User: Gp507 offers a helical face where greasy and aromatic side chains lie among lysines and arginines. How does a small binder cover the nonpolar patches while accommodating all that charge?

The target sequence is: MATWVYIERIKKQPFFTLSDFNIINYHEIVENVIEFNKGIDELSDYPSMKEARRYFRRLAGETKEEFYERVLIELPARKARYEKYKEVLDIKGEEYNYLKNSENYEEIFFVKRQYELEDMLKECFREEFKENNNYPILLDEYKLEQFNFIADKEFEYDEEYLYKLHVC

The starting binder sequence is: PPSSIREILIEVIEILIAMLEDMQPGYDDDDDDDDDDAEIAALAAKRDGMLKQLEEILAKLRS

Here is the predicted structure of the unmutated complex.
Amino acid sequence: MATWVYIERIKKQPFFTLSDFNIINYHEIVENVIEFNKGIDELSDYPSMKEARRYFRRLAGETKEEFYERVLIELPARKARYEKYKEVLDIKGEEYNYLKNSENYEEIFFVKRQYELEDMLKECFREEFKENNNYPILLDEYKLEQFNFIADKEFEYDEEYLYKLHVC
Amino acid sequence: PPSSIREILIEVIEILIAMLEDMQPGYDDDDDDDDDDAEIAALAAKRDGMLKQLEEILAKLRS
Repeated sequence: MATWVYIERIKKQPFFTLSDFNIINYHEIVENVIEFNKGIDELSDYPSMKEARRYFRRLAGETKEEFYERVLIELPARKARYEKYKEVLDIKGEEYNYLKNSENYEEIFFVKRQYELEDMLKECFREEFKENNNYPILLDEYKLEQFNFIADKEFEYDEEYLYKLHVC
Repeated sequence: PPSSIREILIEVIEILIAMLEDMQPGYDDDDDDDDDDAEIAALAAKRDGMLKQLEEILAKLRS
């Protein structure tokens, strides 16, 4: 099982302004898939056979008439799923844009499959993780120094940033 | 709870894969009235390429 320990820091801001920053070609990838799928919203209730074949595969043994009937039955649910996916992608896009500004976000530590480290951190920060329902916790200056001791690191605390510890 | 950039990207990639898996361009070799097969085959190939790319990205994000 793959597991991770990482620390990220986010520059403190009372309000952030989105900036033009692209990590891992996020916008290109999202737009390519959206563009590929965009026709589902525009599909009529009675699409042509050609239009139906863009979104549905005829099943083995299915006649053309059986296929088309299934398309008409399934199409409303398919459109609803597409709209739901777009809604979630819009929300995640806003979160991504906030975090993608290189002045505001930095991952300062990442390891995987370091089980002894994971156990020590879970014990050291047991109450903090308990209070936060096992979600990532904030490290103040003292807690970052505790992390440094456990992980044999020398990260300096910068009070312009919030530090989050993830033990996944 | 706030997400990290890594967590946001994983969630987004999983959604994009689901969107592409919902689309099944209907190329069928035994369909005898399939006069648009070249266009549908091209769509299927493009879909499969995007799926491969997304699965590779997802594997990198999880590793």

Advisor: The 63-residue starting design lays its first helix along the nonpolar patches, while an aspartate-rich loop and a second helix face a basic region. All structures and binding changes here are computed predictions, not measurements. Swaps always name binder residues, and each trial is compared with the baseline, the best design so far.

User: Binder L16 nestles against target I29, V30, V33 and L89, D31 grazes target K64, and D33 has no steady partner. Is L16R/D31F/D33E predicted to retain less affinity than the baseline?

Advisor: Yes, it retains less. R16 lies against target N32 instead, the binder shifts, and its I5 and L9 lose target Y96. A charge probably fits poorly in the greasy patch, though the loop swaps may contribute.

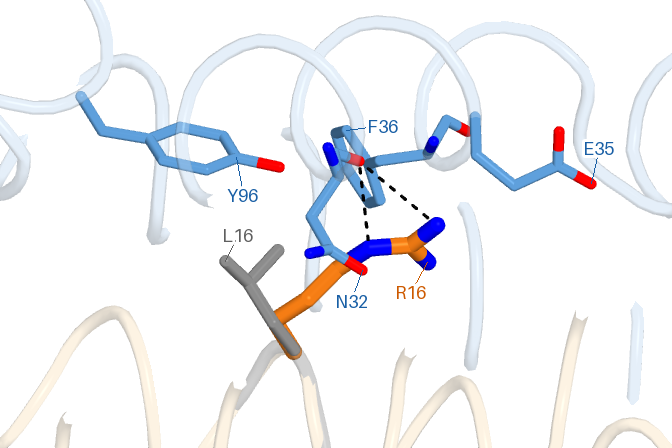
L16R near target N32, E35, F36 and Y96, with the old binder laid onto the new pose, the old side chain gray, the new one orange and target residues blue. Throughout, dashed lines are the polar contacts of just the one model drawn; some don't hold up in repeat predictions, and the text doesn't count them.

User: Binder Y27 brushes target R53, E39 pairs with target K50 and R54, and S63 hydrogen-bonds to target K112 through backbone. True or false: Y27M/E39R/S63E is predicted to bind less well.

Advisor: False; it binds about as well, and the baseline stays. R39 faces like charges and E63 has no steady partner, but a new salt bridge from binder D32 to target K64 may compensate.

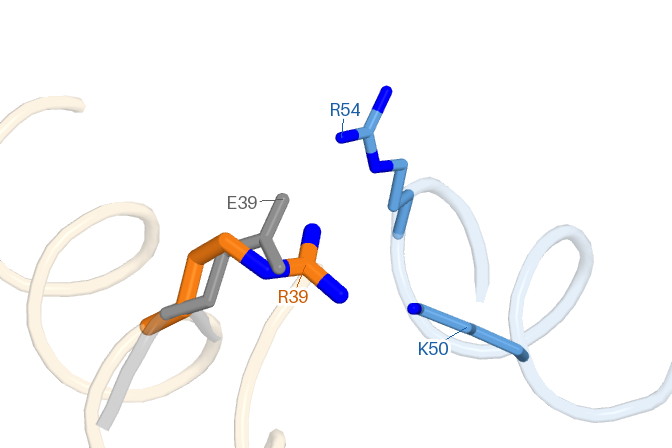
E39R beside target K50 and R54.

User: Binder E7 skims target H166, and V12 sits among target Y26, L89 and K92. Where does E7R/V12K land in the predictions?

Advisor: Below the baseline. K12 forms a salt bridge with target E95, but the binder shifts, losing its E11 bridge to target K92 and its I5 and L9 contacts with target Y96. The new charge pair seems a poor trade for snug packing.

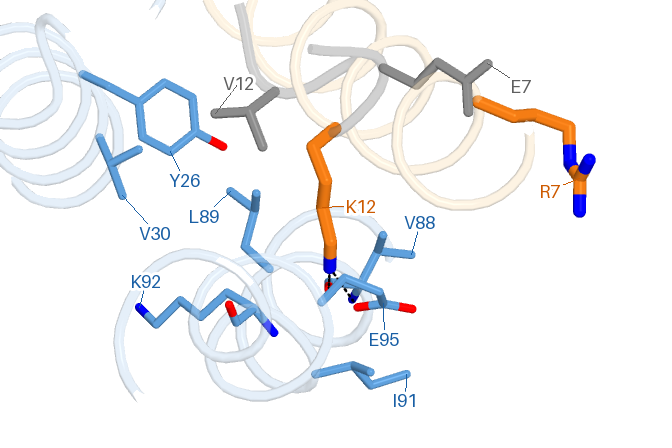
V12K and E7R, with target Y26, V88, L89, K92 and E95.

User: Binder I15 rests on target Y85, V88 and L89, and M19 on target V33, N37, Y82 and Y85. Before I order I15Y/M19L, is it expected to hurt binding?

Advisor: Yes, binding suffers. Y15 keeps the same neighbors, while L19 no longer reaches target N37. Methionine's reach may matter, or tyrosine may be too bulky.

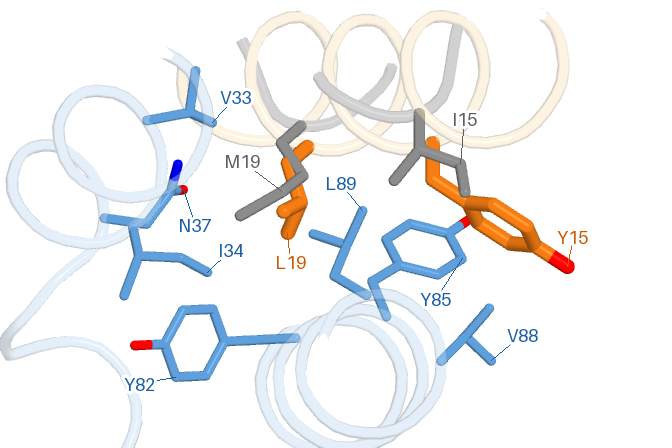
M19L and I15Y among target V33, N37, Y82, Y85, V88 and L89.

User: Binder S3 grazes target E95, L99 and K164, R47 leans on target F36, and S63 has its bond to target K112. Is predicted binding lost with S3H/R47Y/S63R?

Advisor: Yes, it declines. H3 makes backbone bonds with target F15 and F16, Y47 keeps target F36, and R63 meets target Y135. Binder M23 trades target F36 for I40, but the contacts offer no clear cause.

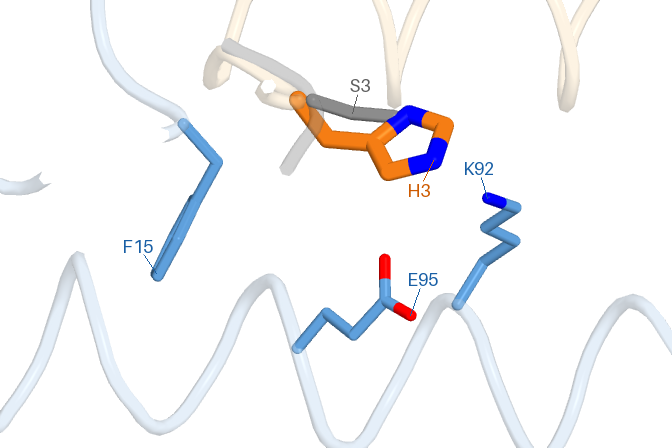
S3H with target F15, K92 and E95, the old binder laid onto the new pose.

User: Binder D22 engages target R78 and R81, M23 touches target F36, N37 and Y55, and M50 touches target N32, V33 and F36. Does D22P/M23L/M50E make a better predicted binder?

Advisor: No, a far worse one. P22 has no steady partner, L23 moves to target R57, and E50 to target I29 and N32. The binder shifts, and its Q24 and G26 lose their backbone-to-backbone bonds with the target. Proline removes a charge and a backbone NH, plausibly upsetting the turn, though no swap is isolated.

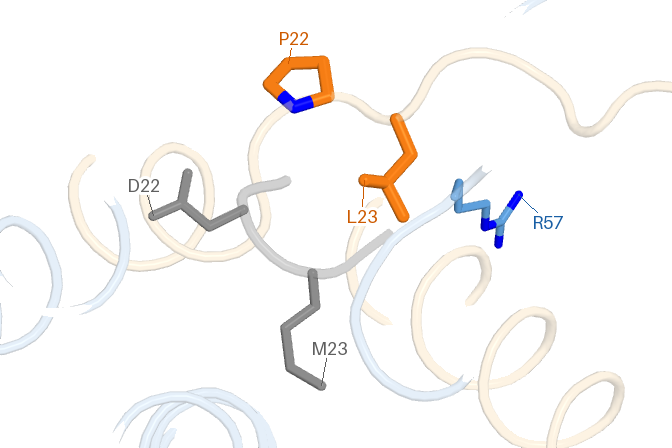
D22P and M23L near target R57, the old binder laid onto the new pose.

User: Binder G26 makes backbone bonds with target R53, and L61 just reaches target W4 and I24. Is G26D/L61Y expected to retain less affinity?

Advisor: No, about the same, so neither swap is kept. D26 preserves the backbone bonds and adds a salt bridge to target R53, while Y61 settles against target I24. Exposed charge pairs may earn little because water competes for them.

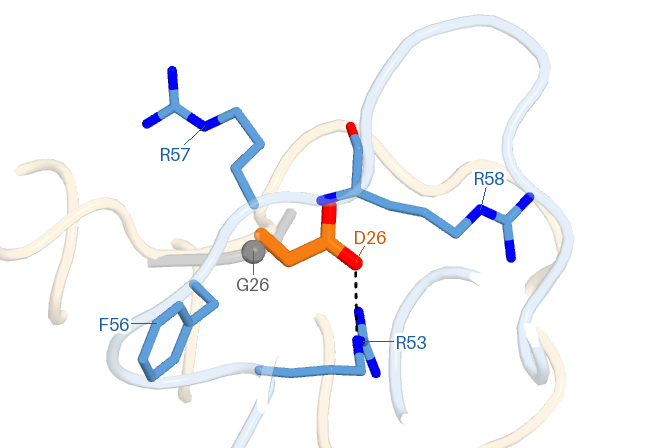
G26D beside target R53, F56, R57 and R58.

User: Binder S3 still lightly contacts target E95, L99 and K164, and I15 covers target Y85, V88 and L89. True or false: S3E/I15M weakens predicted binding.

Advisor: True, it binds less well. E3 pairs with target K92 and M15 keeps the same neighbors, but binder I5 loses target Y96. Both replacements for I15 accompany declines, hinting that isoleucine's compact shape suits this spot.

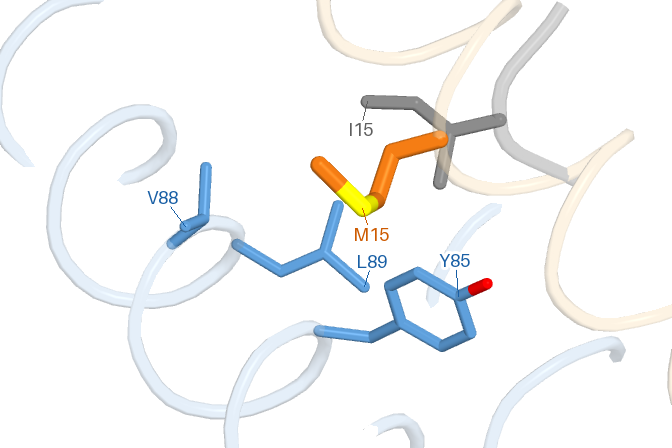
I15M against target Y85, V88 and L89.

User: Binder I8 lies against target K92, E95 and Y96, and K46 against target F36. Where do the predictions place I8V/K46E?

Advisor: Above the baseline, and both swaps carry forward. V8 and E46 keep the same partners, so contacts don't explain the gain. Valine may fit more easily, or glutamate may suit the target's nearby positive charge.

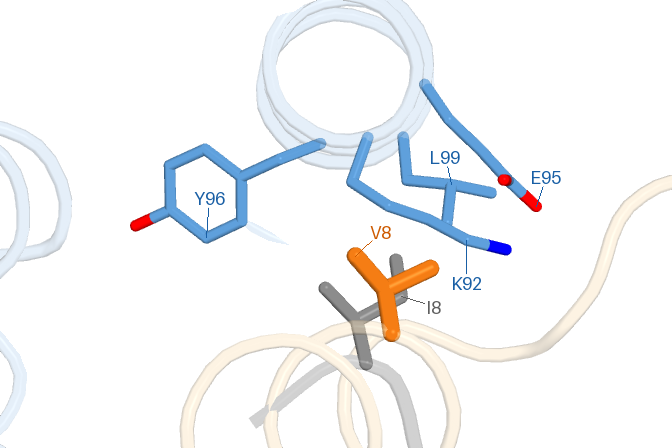
I8V beside target K92, E95, Y96 and L99.

User: Binder L16 occupies the patch around target V30, V33 and L89, M23 touches target F36 and Y55, and D36 pairs with target K50. Before L16F/M23Y/D36H goes on the order sheet, does it hurt predicted binding?

Advisor: Yes, severely. The variant has no reliably predicted placement, so its contacts are unknown. The aromatic rings may crowd their sites, and an acid is lost too.

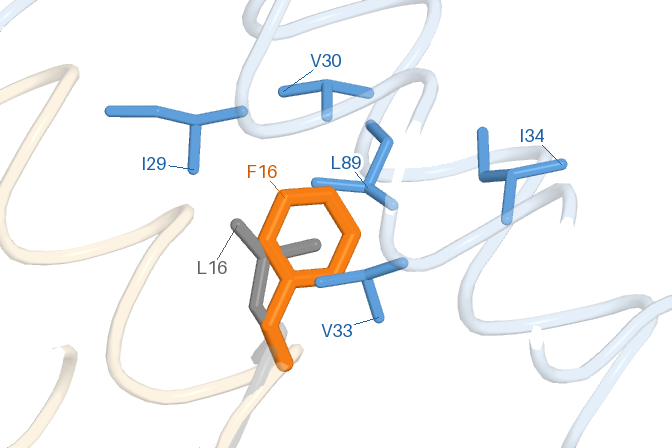
L16F with target I29, V30, V33, I34 and L89, the variant laid onto the earlier design's pose.

User: Binder L16 has target I29, V30, V33 and L89 around it, and Q24 bonds backbone to backbone with target Y55 and R57. Is binding expected to be lost with L16M/Q24R?

Advisor: Yes, it declines. Both positions keep their partners, leaving the cause unclear. Flexible methionine may fit less neatly than leucine, or R24 may be unwelcome among the target's arginines.

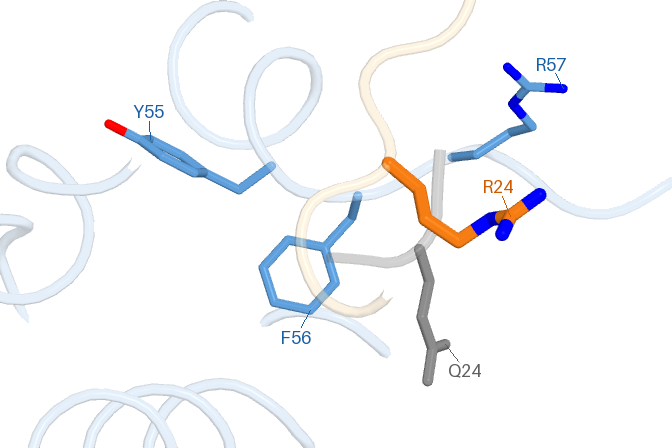
Q24R alongside target Y55, F56 and R57.

User: Besides L16 in that same patch, binder P25 touches target R54 and bonds through backbone to R57, while D29 has no steady partner. Is L16W/P25Y/D29E predicted to be a better binder?

Advisor: No, a far worse one, and its position on the target is uncertain. Tryptophan may overfill the patch, and losing proline may loosen the loop.

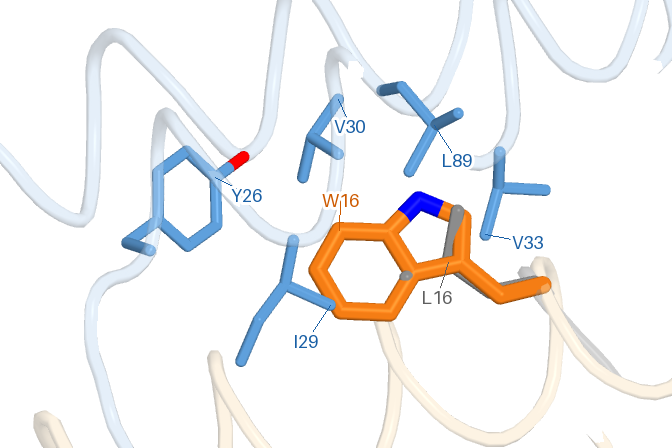
L16W with target Y26, I29, V30, V33 and L89, the variant laid onto the earlier design's pose.

User: Binder S3 skims target E95 and L99, M23 rests on target F36 and Y55, and D37 forms a salt bridge with target R53. Does S3P/M23V/D37N retain less predicted affinity?

Advisor: No, it holds more, and becomes the baseline. V23 touches target N37 and I40 as well as F36 and Y55. Binder N37 hydrogen-bonds to target R53, and P3 remains peripheral. Compact valine may seat the turn better, though the credit belongs to the set.

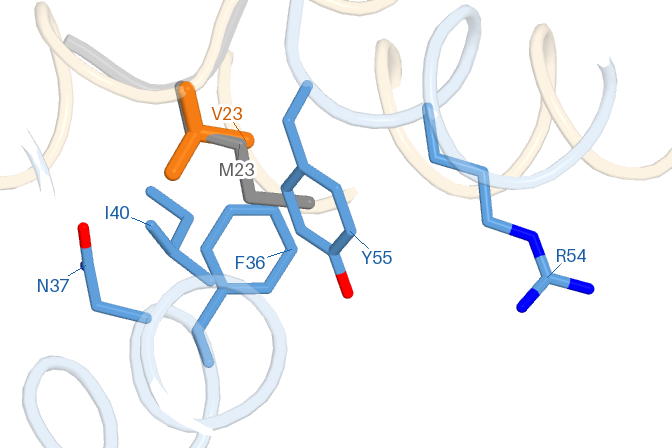
M23V among target F36, N37, I40, R54 and Y55.

User: Binder S4 grazes target L99 and E103, and E7 has no lasting contact. True or false: S4T/E7S lowers predicted binding.

Advisor: False; it binds about as well, and the baseline stands. T4 only brushes target L99 and S7 remains free, so these small polar replacements probably change little.

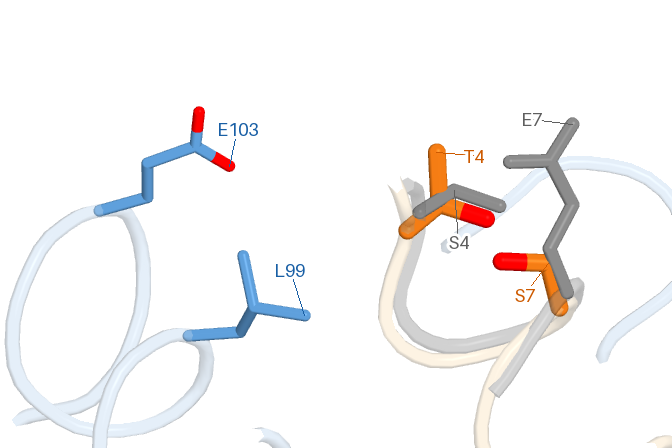
S4T and E7S near target L99 and E103.

User: Binder S4 has those same light contacts, and I57 just reaches target I29. Where is S4F/I57T predicted to land?

Advisor: Far below the baseline. F4 lies against target L99 and T57 against target I23, which doesn't explain such a drop. Threonine might weaken the binder's own helix packing, or phenylalanine might disturb the start of its first helix.

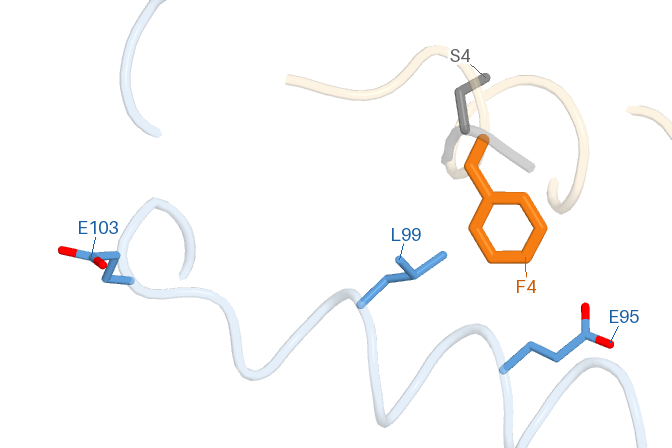
S4F near target E95, L99 and E103.

User: Binder L16 now contacts target V30, V33 and L89, and binder N37 hydrogen-bonds to target R53. Before I order L16N/N37D, does it hurt predicted binding?

Advisor: Yes, badly. N16 keeps only target V33, while D37 restores the salt bridge to target R53. Earlier baselines tolerate D37, so the likelier cause is a polar amide in the greasy patch.

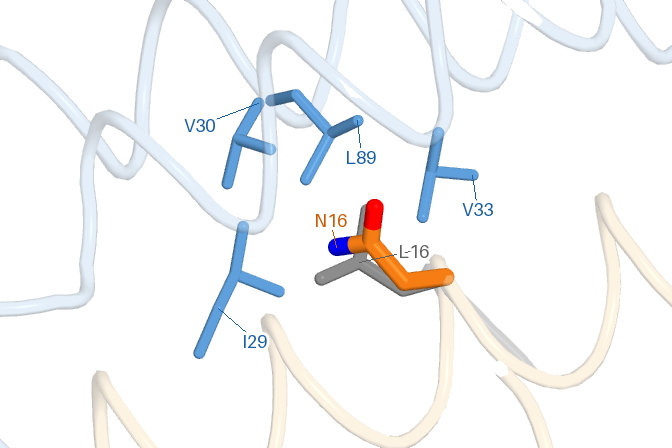
L16N facing target I29, V30, V33 and L89.

User: Binder R6 leans on target F15, and E46 on target F36. Is predicted binding lost with R6Q/E46A?

Advisor: Yes, it declines. Q6 has no steady partner, A46 hardly reaches target F36, and binder L43 loses that ring too. The longer side chains probably help cover these aromatics.

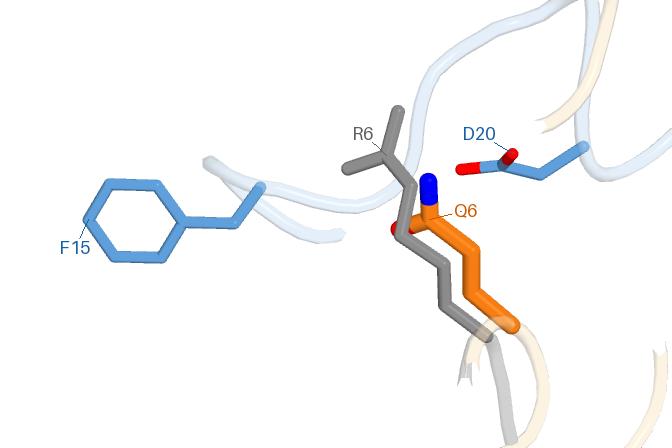
R6Q near target F15 and D20.

User: Binder M19 reaches target V33, I34, N37, Y82 and Y85, while L61 has no steady contact. Does M19I/L61F make a better predicted binder?

Advisor: No, a worse one. I19 loses target I34, F61 meets target D20, and binder V8 slips off target E95 and Y96. As with leucine, a shorter, branched residue at 19 may lack the reach, though neither is tested alone.

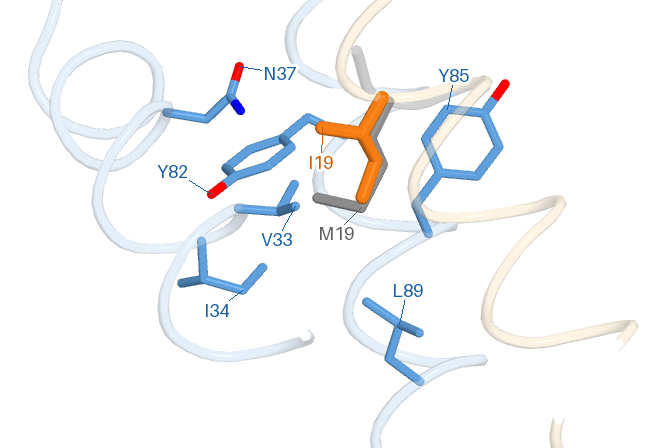
M19I among target V33, I34, N37, Y82, Y85 and L89.

User: Which design comes out best, and what does this target want?

Advisor: The best carries S3P/I8V/M23V/D37N/K46E. It is predicted to bind far better than the start, with a confidently modelled interface.

Its sequence is: PPPSIREVLIEVIEILIAMLEDVQPGYDDDDDDDDDNAEIAALAAERDGMLKQLEEILAKLRS

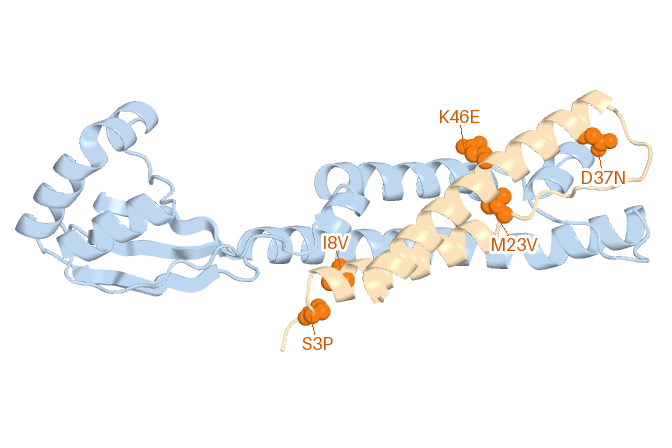
The whole final complex, with the target pale blue, the binder pale orange and side chains that differ from the start as orange spheres.

The predictions favor a nonpolar stripe on the binder's first helix. Binder I5, V8 and L9 gather around target Y96, compact V12 and I15 flank target L89, L16 meets target V30 and V33, and long M19 reaches target I34 and Y82. Binder L20, V23, L43, E46 and M50 cover target F36.

Around that core, the favored design pairs binder E11 with target K92 and D22 with target R81, and keeps backbone bonds from binder Q24 and G26 to the target's R53 to R57 stretch. Its other acids meet the target's basic patch, although individual salt bridges there appear dispensable.

Since swaps come in groups, the cautions are inferences. The predictions argue against charge at binder 12 or 16, aromatic or polar residues at 16, shorter branched residues at 19 and proline at 22. They favor a well-fitted core over simply adding contacts.